Editing a nanobody against an ArsR family protein

The target is a regulatory ArsR family protein from Halanaerobium, possibly a single domain of it: MKKLLNFLKCIADENRLKILKLLLDSQFCVCQLQELLDKSQSSVSQHLSYFKQLNLLNEDKSGKLIYYSIDRSVYDSFLANLISLKASSLSELELEDLENKINNLDTAAEIRTENKERGCC

The starting nanobody, numbered sequentially along its chain: QVQLVESGGGLVQPGGSLRLSCAASRSLSRFDVVGWYRQAPGKERESVASHFPISPTEYADSVKGRFTISRDNAKNTVYLQMNSLKPEDTAVYYCTTVSFLSGERSWGQGTQVTVSS

The two are predicted to dock like this:
């Protein structure tokens, strides 16, 4: 759950969404990203650090430059994690504490039926 | 922490077929990404096939129509069926997975495929 949250925080920024789109489609070095985004080297490097912490970047060393692109497998894994919120059990998501709390509510089975009829609480 | 072990490599004549297998030490989720990479001597490791849980399977252009990735979740095994093999397919083939929960990648140790007359 923390890794998915960090991914969502990473892409919840307009410039990082632009970087994500650019690096999904092609590879770029920092100076190209600076020009495309009209940002300083320090700003672009800061944005890229969020992607690096998530292992989202491939680095291709071509001569003296490093070209960045998105690792599609890591990117798709975060999308799969988001979709799994509906398709997976709480246990599969490592949320067993919530599952146990729900089971305590289910020990009082009339509460489930009454919630449908009377609303919660 | 998933350990991946490839098998099924070997020497084959041009036009031949091989089926690679990759056994995982722990259960793979249907939401994990699985794939095959290869590395020829003196070259960078390259993606060959990627099976995504929510996107269409992708193949390198050089293997499209000849290679097929599949998985058997009950056996925790990933396969690569390689048909119409060419000398340029000669490489060490690596199985790889990416966990949907952590985003962490795991690699096998590789299996050698040699296509030669």

Every structure and outcome here is computed, so each verdict reflects how a model judges the interface, with no laboratory measurement behind it.

We begin with p.Ile54Asp, in the binder's CDR2, and predicted affinity decreases sharply. Ile54 rests against the target's Leu79, Ala80 and Ile83, a nonpolar patch on a helix. With aspartate there, the model cannot place the binder reliably. The likely trouble is that a carboxylate gives up water on this surface and finds no partner in return.

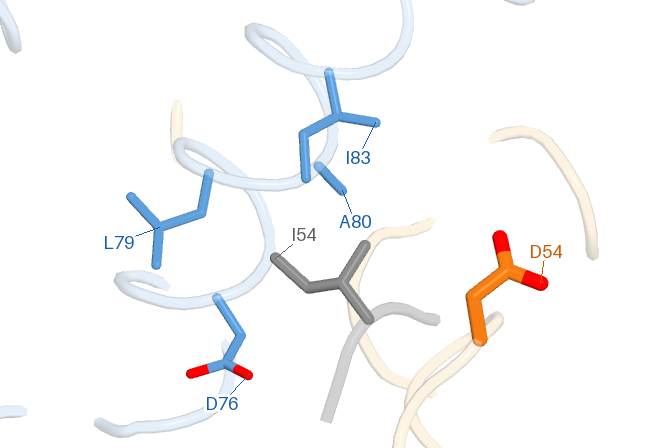
The edit p.Ile54Asp, overlaid on the earlier pose near target Leu79, Ala80 and Ile83, with the old side chain gray, the new one orange and target residues blue. Only one of the repeated predictions is pictured each time, with dashes for its possible hydrogen bonds; the text goes by what most predictions agree on, which may be fewer bonds.

At the same position, p.Ile54Phe increases predicted affinity and becomes the current lead. The ring keeps Ala80 and Ile83 but lets go of Leu79, while the binder's Phe31 and Pro53 both lose Ala80. A broad hydrophobic side chain plausibly suits this patch, though the contacts alone don't explain the gain.

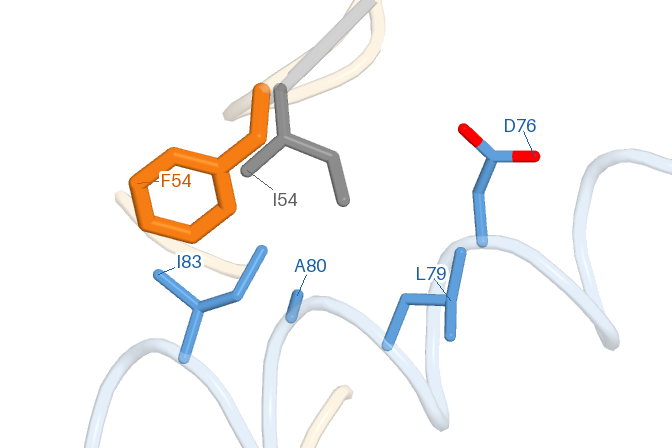
The edit p.Ile54Phe beside target Asp76, Leu79, Ala80 and Ile83.

In CDR3, p.Phe100Leu brings a large decrease in predicted affinity. Phe100 lies against the target's Ala80, Asn81, Ser84 and Leu93, with a backbone hydrogen bond to Asn81. The leucine mutant has no dependable pose. Since leucine is hydrophobic too, the ring's size and flat shape probably matter.

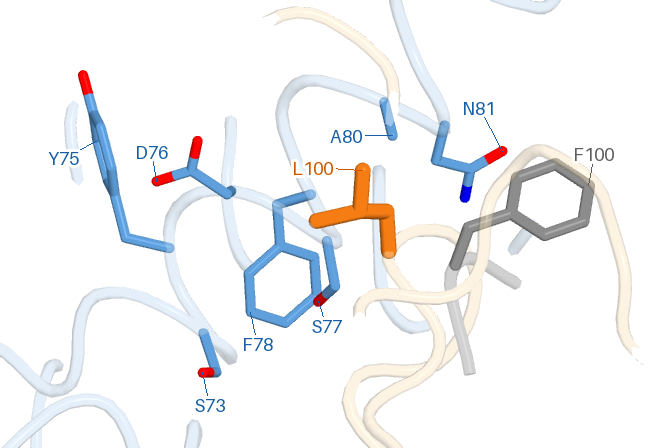
The edit p.Phe100Leu, overlaid on the earlier pose near target Ser77, Ala80 and Asn81.

With p.Phe54Val/p.Gly103Val, predicted affinity increases, and both edits pass into the current lead. Val54 reaches Leu79 again, along with Ala80 and Ile83, and the binder's Phe31 and Pro53 recover Ala80. In CDR3, Gly103 only grazes the target, whereas Val103 settles against its Phe78. Some contacts go, including Phe100's hydrogen bond to Asn81. Both valines put nonpolar bulk on nonpolar surface, and we cannot divide the credit between them.

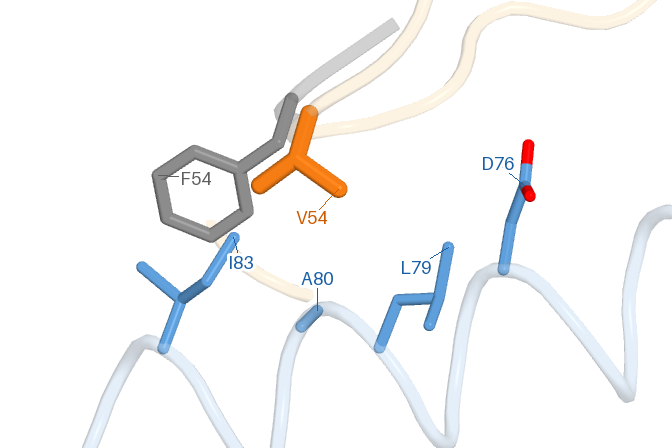
The edit p.Phe54Val beside target Leu79, Ala80 and Ile83.

Back in CDR2, p.Phe52Ser decreases predicted affinity. Phe52 leans on the target's Arg72 and Asp76. Serine keeps Asp76 and hydrogen-bonds to it, but no longer touches Arg72. Elsewhere, the binder's Leu101 loses the backbone hydrogen bond it makes to Asn81 in the current lead. In this setting, the new polar contact apparently does not repay those losses.

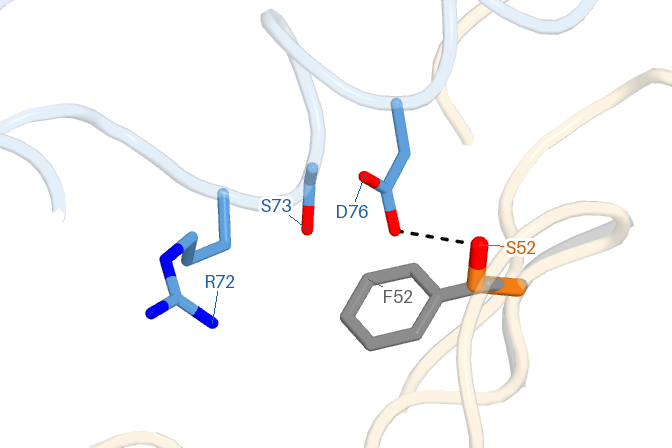
The edit p.Phe52Ser with target Arg72, Ser73 and Asp76.

Next is p.Arg30Lys/p.Leu101Ile, and predicted affinity decreases steeply. Arg30, in CDR1, hydrogen-bonds to the backbone of target Ala87 and forms a salt bridge with Glu92. Lysine keeps the charge but holds no stable contact, perhaps because it lacks arginine's reach and multiple donors. Ile101 still touches Leu93 and Glu94, but the backbone bond to Asn81 now comes from Phe100. Either edit, or both, could be responsible.

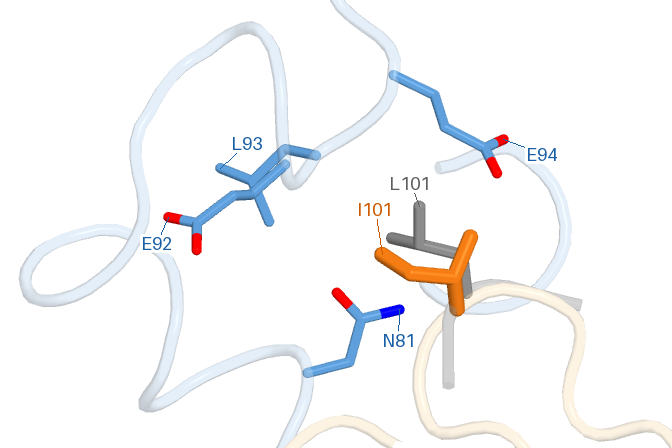
The edit p.Leu101Ile near target Asn81, Leu93 and Glu94.

The mutant p.Val98Ile also shows a large decrease in predicted affinity. Val98, in CDR3, sits against the target's Ser73 and Ser77. Isoleucine trades Ser77 for Val74, and Leu101 again loses its bond to Asn81. Such a cost for one extra carbon suggests a tight space, where added bulk shifts the loop.

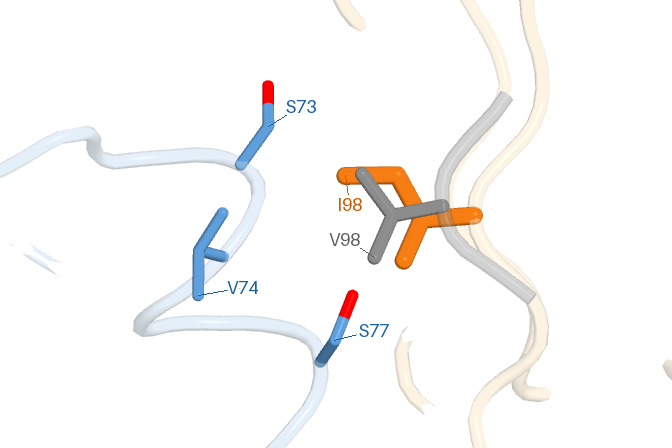
The edit p.Val98Ile with target Ser73, Val74 and Ser77.

For p.Leu101Ser/p.Val103Lys, predicted affinity decreases greatly. Ser101 gives up leucine's contacts with target Leu93 and Glu94 and its bond to Asn81, and merely brushes Lys3. Lys103 keeps Phe78, touches Lys3 and adds hydrogen bonds to Ser77 and Asn81. Those bonds do not rescue the pair. Lost hydrophobic cover at 101 is a plausible cause, as is a positive charge beside Lys3.

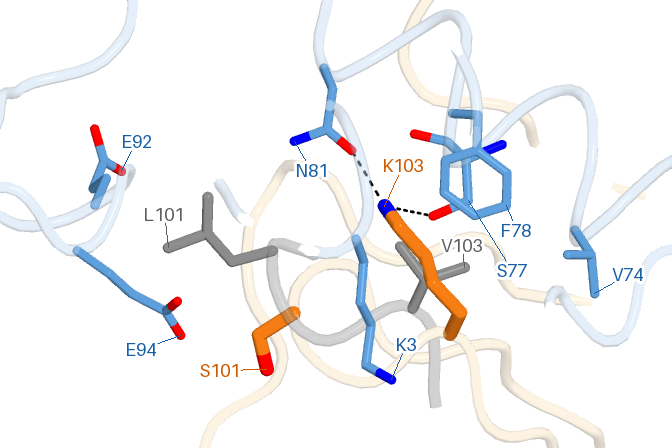
The edits p.Leu101Ser/p.Val103Lys among target Lys3, Ser77, Phe78, Asn81 and Glu94.

Now take p.Ser50Arg/p.Ser55Val, both in CDR2, where predicted affinity decreases by a wide margin. Ser50 hardly reaches the target's Ser73. Arginine presses on Ser73 and forms a salt bridge with Asp76, but also comes up against the like-charged Arg72. Meanwhile, Val55 cannot make Ser55's hydrogen bond to Asp76. Repulsion and the missing hydroxyl may each outweigh the new salt bridge.

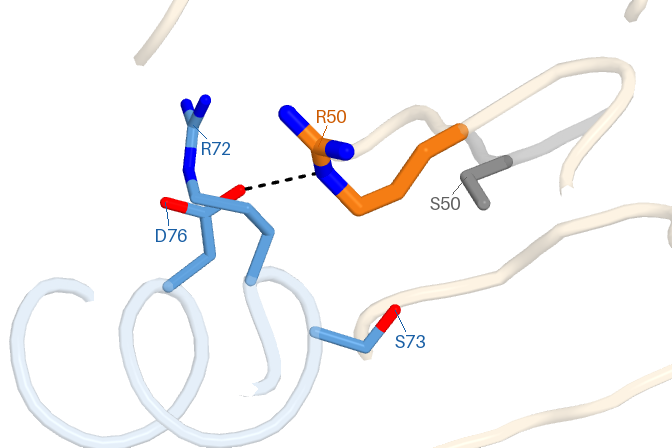
The edit p.Ser50Arg beside target Arg72, Ser73 and Asp76.

With p.Val33Asn/p.Ser50Leu, we see another large decrease in predicted affinity. Val33, in CDR1, nestles against target Ser73, Asp76 and Ser77. Asparagine keeps Asp76 and hydrogen-bonds to Ser77 and the backbone of Ser73, while Leu50 only skims Arg72 and Ser73. The binder also loses Val98's contact with Ser77 and Leu101's bond to Asn81. This polar surface may prefer a snug nonpolar neighbor at 33, although Leu50 could share the blame.

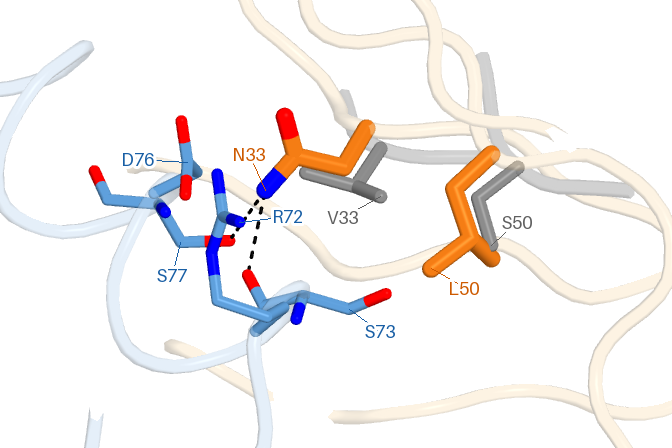
The edits p.Val33Asn/p.Ser50Leu with target Arg72, Ser73, Asp76 and Ser77.

The single edit p.Arg30Tyr decreases predicted affinity heavily. In place of arginine's links to target Ala87 and Glu92, we get a complex the model cannot settle. Tyrosine has no charge to offer Glu92. Together with the lysine mutant, this suggests that the site favors arginine's combination of charge and hydrogen-bond geometry.

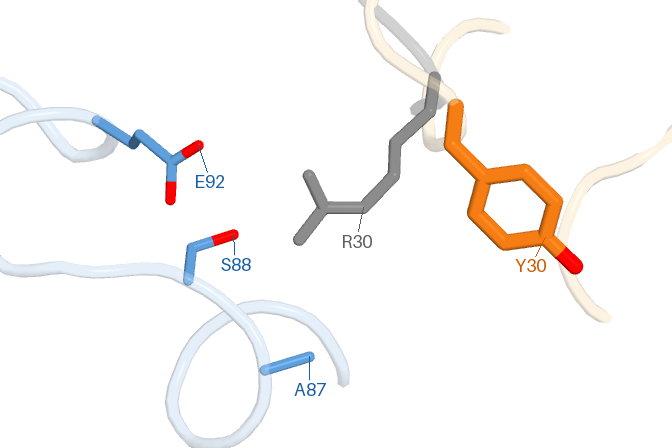
The edit p.Arg30Tyr near target Ala87, Ser88 and Glu92.

For p.Phe52Ile/p.Ser102Phe, the decrease in predicted affinity is again large. In the current lead, Phe52 covers target Arg72 and Asp76, and Ser102, in CDR3, scarcely meets Lys3. The mutant yields no trustworthy pose, so its contacts cannot tell us whether the branched residue at 52 or the bulky ring at 102 is at fault.

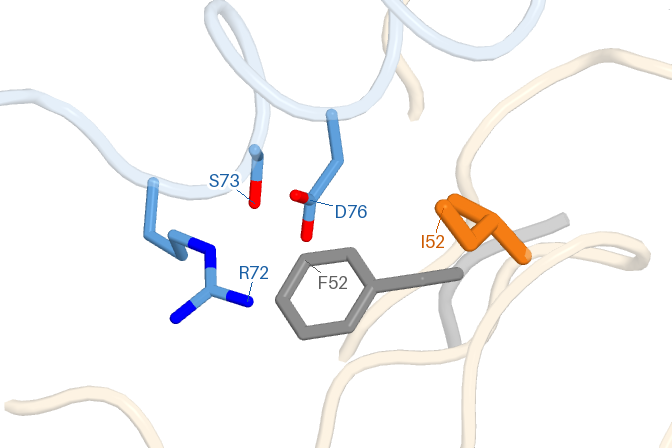
The edit p.Phe52Ile near target Arg72, Ser73 and Asp76.

Returning to 98, p.Val98Lys decreases predicted affinity drastically. Valine's fit against target Ser73 and Ser77 gives way to an uncertain placement of the whole binder. Lysine is longer and charged, so this agrees with the cramped site we inferred from isoleucine.

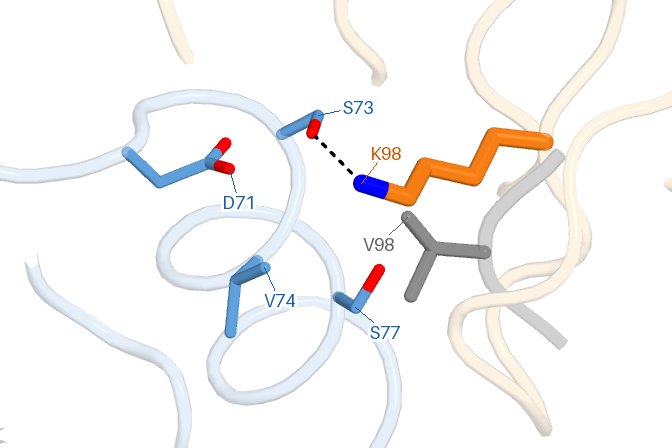
The edit p.Val98Lys near target Asp71, Ser73, Val74 and Ser77.

With p.Phe52Ser/p.Ser99Thr, predicted affinity increases, and this pair enters the current lead. As before, Ser52 gives up Arg72 and hydrogen-bonds to Asp76, and the binder's Val54 gains contact with Asp76. Position 99, in CDR3, only grazes Ser77 as either serine or threonine. Because p.Phe52Ser alone is unfavorable on the same background, Thr99 makes the difference here, though it is never tried by itself. Leu101 keeps its bond to Asn81 this time, so threonine may steady the loop, but its own contacts do not explain the gain.

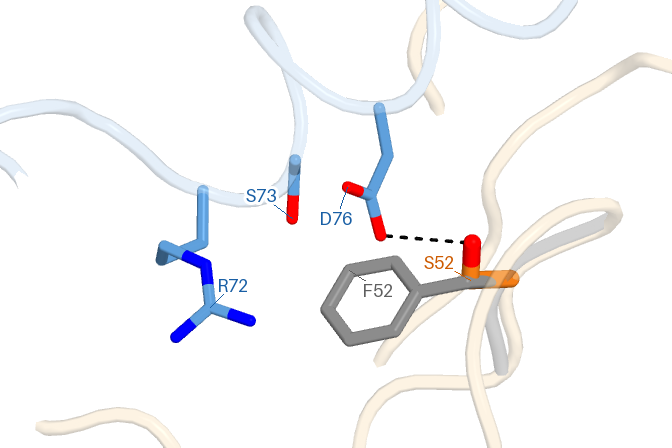
The edit p.Phe52Ser alongside target Arg72, Ser73 and Asp76.

The mutant p.Val33Ile/p.Ser102Thr leaves predicted affinity essentially unchanged, and the current lead stays. Ile33 touches the same target residues as valine, namely Ser73, Asp76 and Ser77. Thr102, like serine, hardly reaches Lys3, and the binder's Pro53 slips off Ala80. Position 33 seems to have room for the extra carbon that 98 does not.

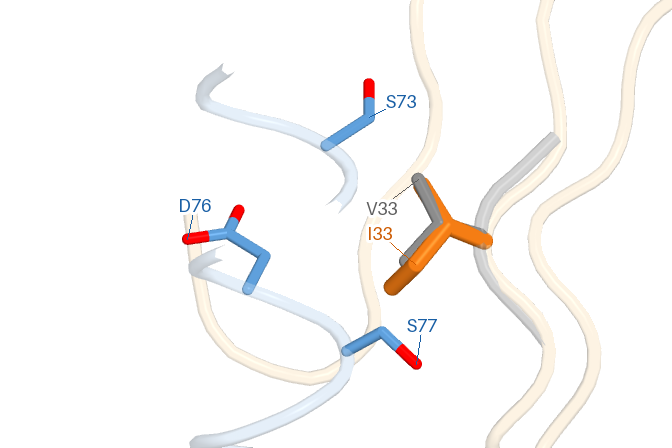
The edit p.Val33Ile against target Ser73, Asp76 and Ser77.

With p.Ser50Val/p.Ser102Arg, predicted affinity holds about level, so neither edit is kept. Val50 stays at the fringe of target Ser73. Arg102 gains a salt bridge with Glu94, and the binder's Thr99 adds a backbone hydrogen bond to Ser77. A salt bridge at the rim may be worth little, since water competes for both partners.

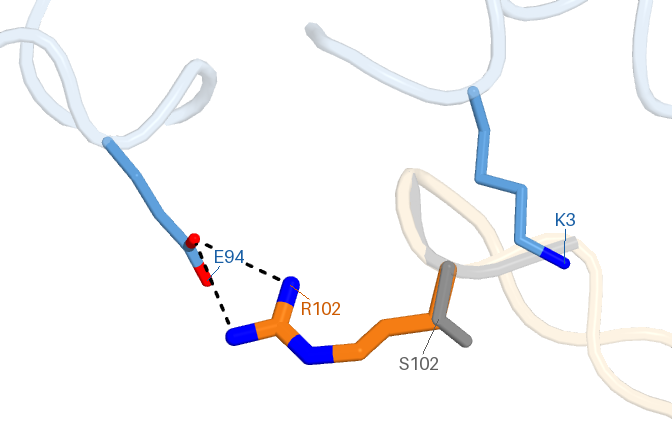
The edit p.Ser102Arg with target Lys3 and Glu94.

In CDR3, p.Arg105Leu decreases predicted affinity. Arg105 forms a salt bridge with Asp71, in a target loop just before the contacted helix. Leucine makes no lasting contact, so losing that charge pair is the likely cause.

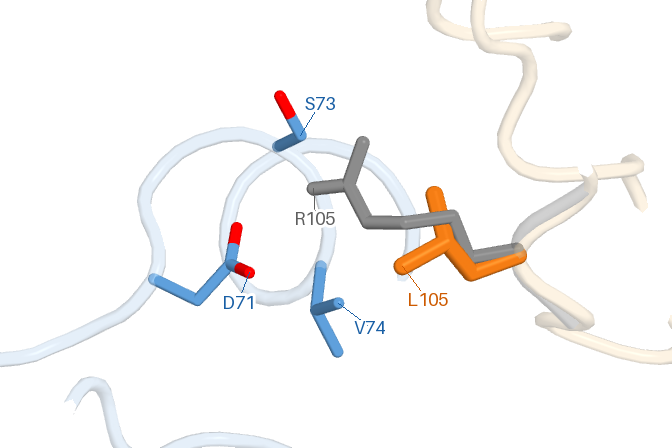
The edit p.Arg105Leu near target Asp71, Ser73 and Val74.

The best design overall therefore carries p.Phe52Ser/p.Ile54Val/p.Ser99Thr/p.Gly103Val. Its predicted affinity is far above the starting nanobody's, and the modelled interface is moderately confident.

Its sequence is: QVQLVESGGGLVQPGGSLRLSCAASRSLSRFDVVGWYRQAPGKERESVASHSPVSPTEYADSVKGRFTISRDNAKNTVYLQMNSLKPEDTAVYYCTTVTFLSVERSWGQGTQVTVSS

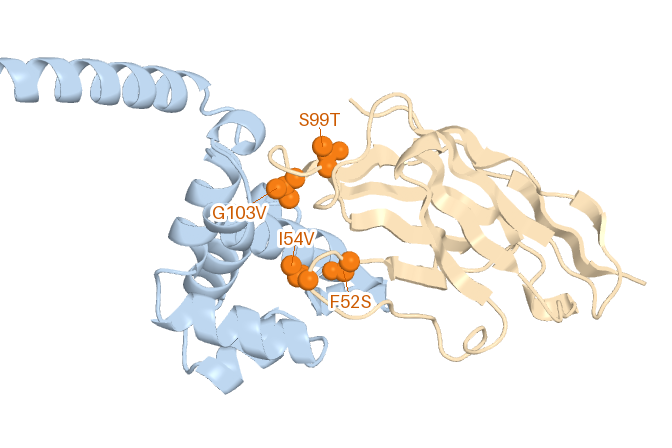
The whole final complex, with the target pale blue, the binder pale orange and side chains that differ from the start as orange spheres.

So what does this target want? The predictions favor a binder that covers the helical stretch from Arg72 to Ala87 with well-fitted hydrophobic side chains. That means valine at binder position 98 against Ser73 and Ser77, phenylalanine at 100 by Asn81 and Ser84, and a nonpolar residue at 54 over Leu79, Ala80 and Ile83. On evidence from paired edits, they also favor valine or isoleucine at 33, leucine at 101 by Leu93, and valine at 103 against Phe78.

Around that core, they favor arginine at binder positions 30 and 105, facing the target's Glu92 and Asp71. Serines at 52 and 55 hydrogen-bond to Asp76, with Ser52 favored only alongside Thr99. Positions 50 and 102 tolerate some changes without a net gain.

The predictions argue against charge at 54, extra bulk at 98, leucine in place of the ring at 100 and, less certainly, a positive residue beside the target's Arg72 or Lys3. They also caution against trading a close nonpolar fit for extra hydrogen bonds, since several mutants gain such bonds and still lose predicted affinity.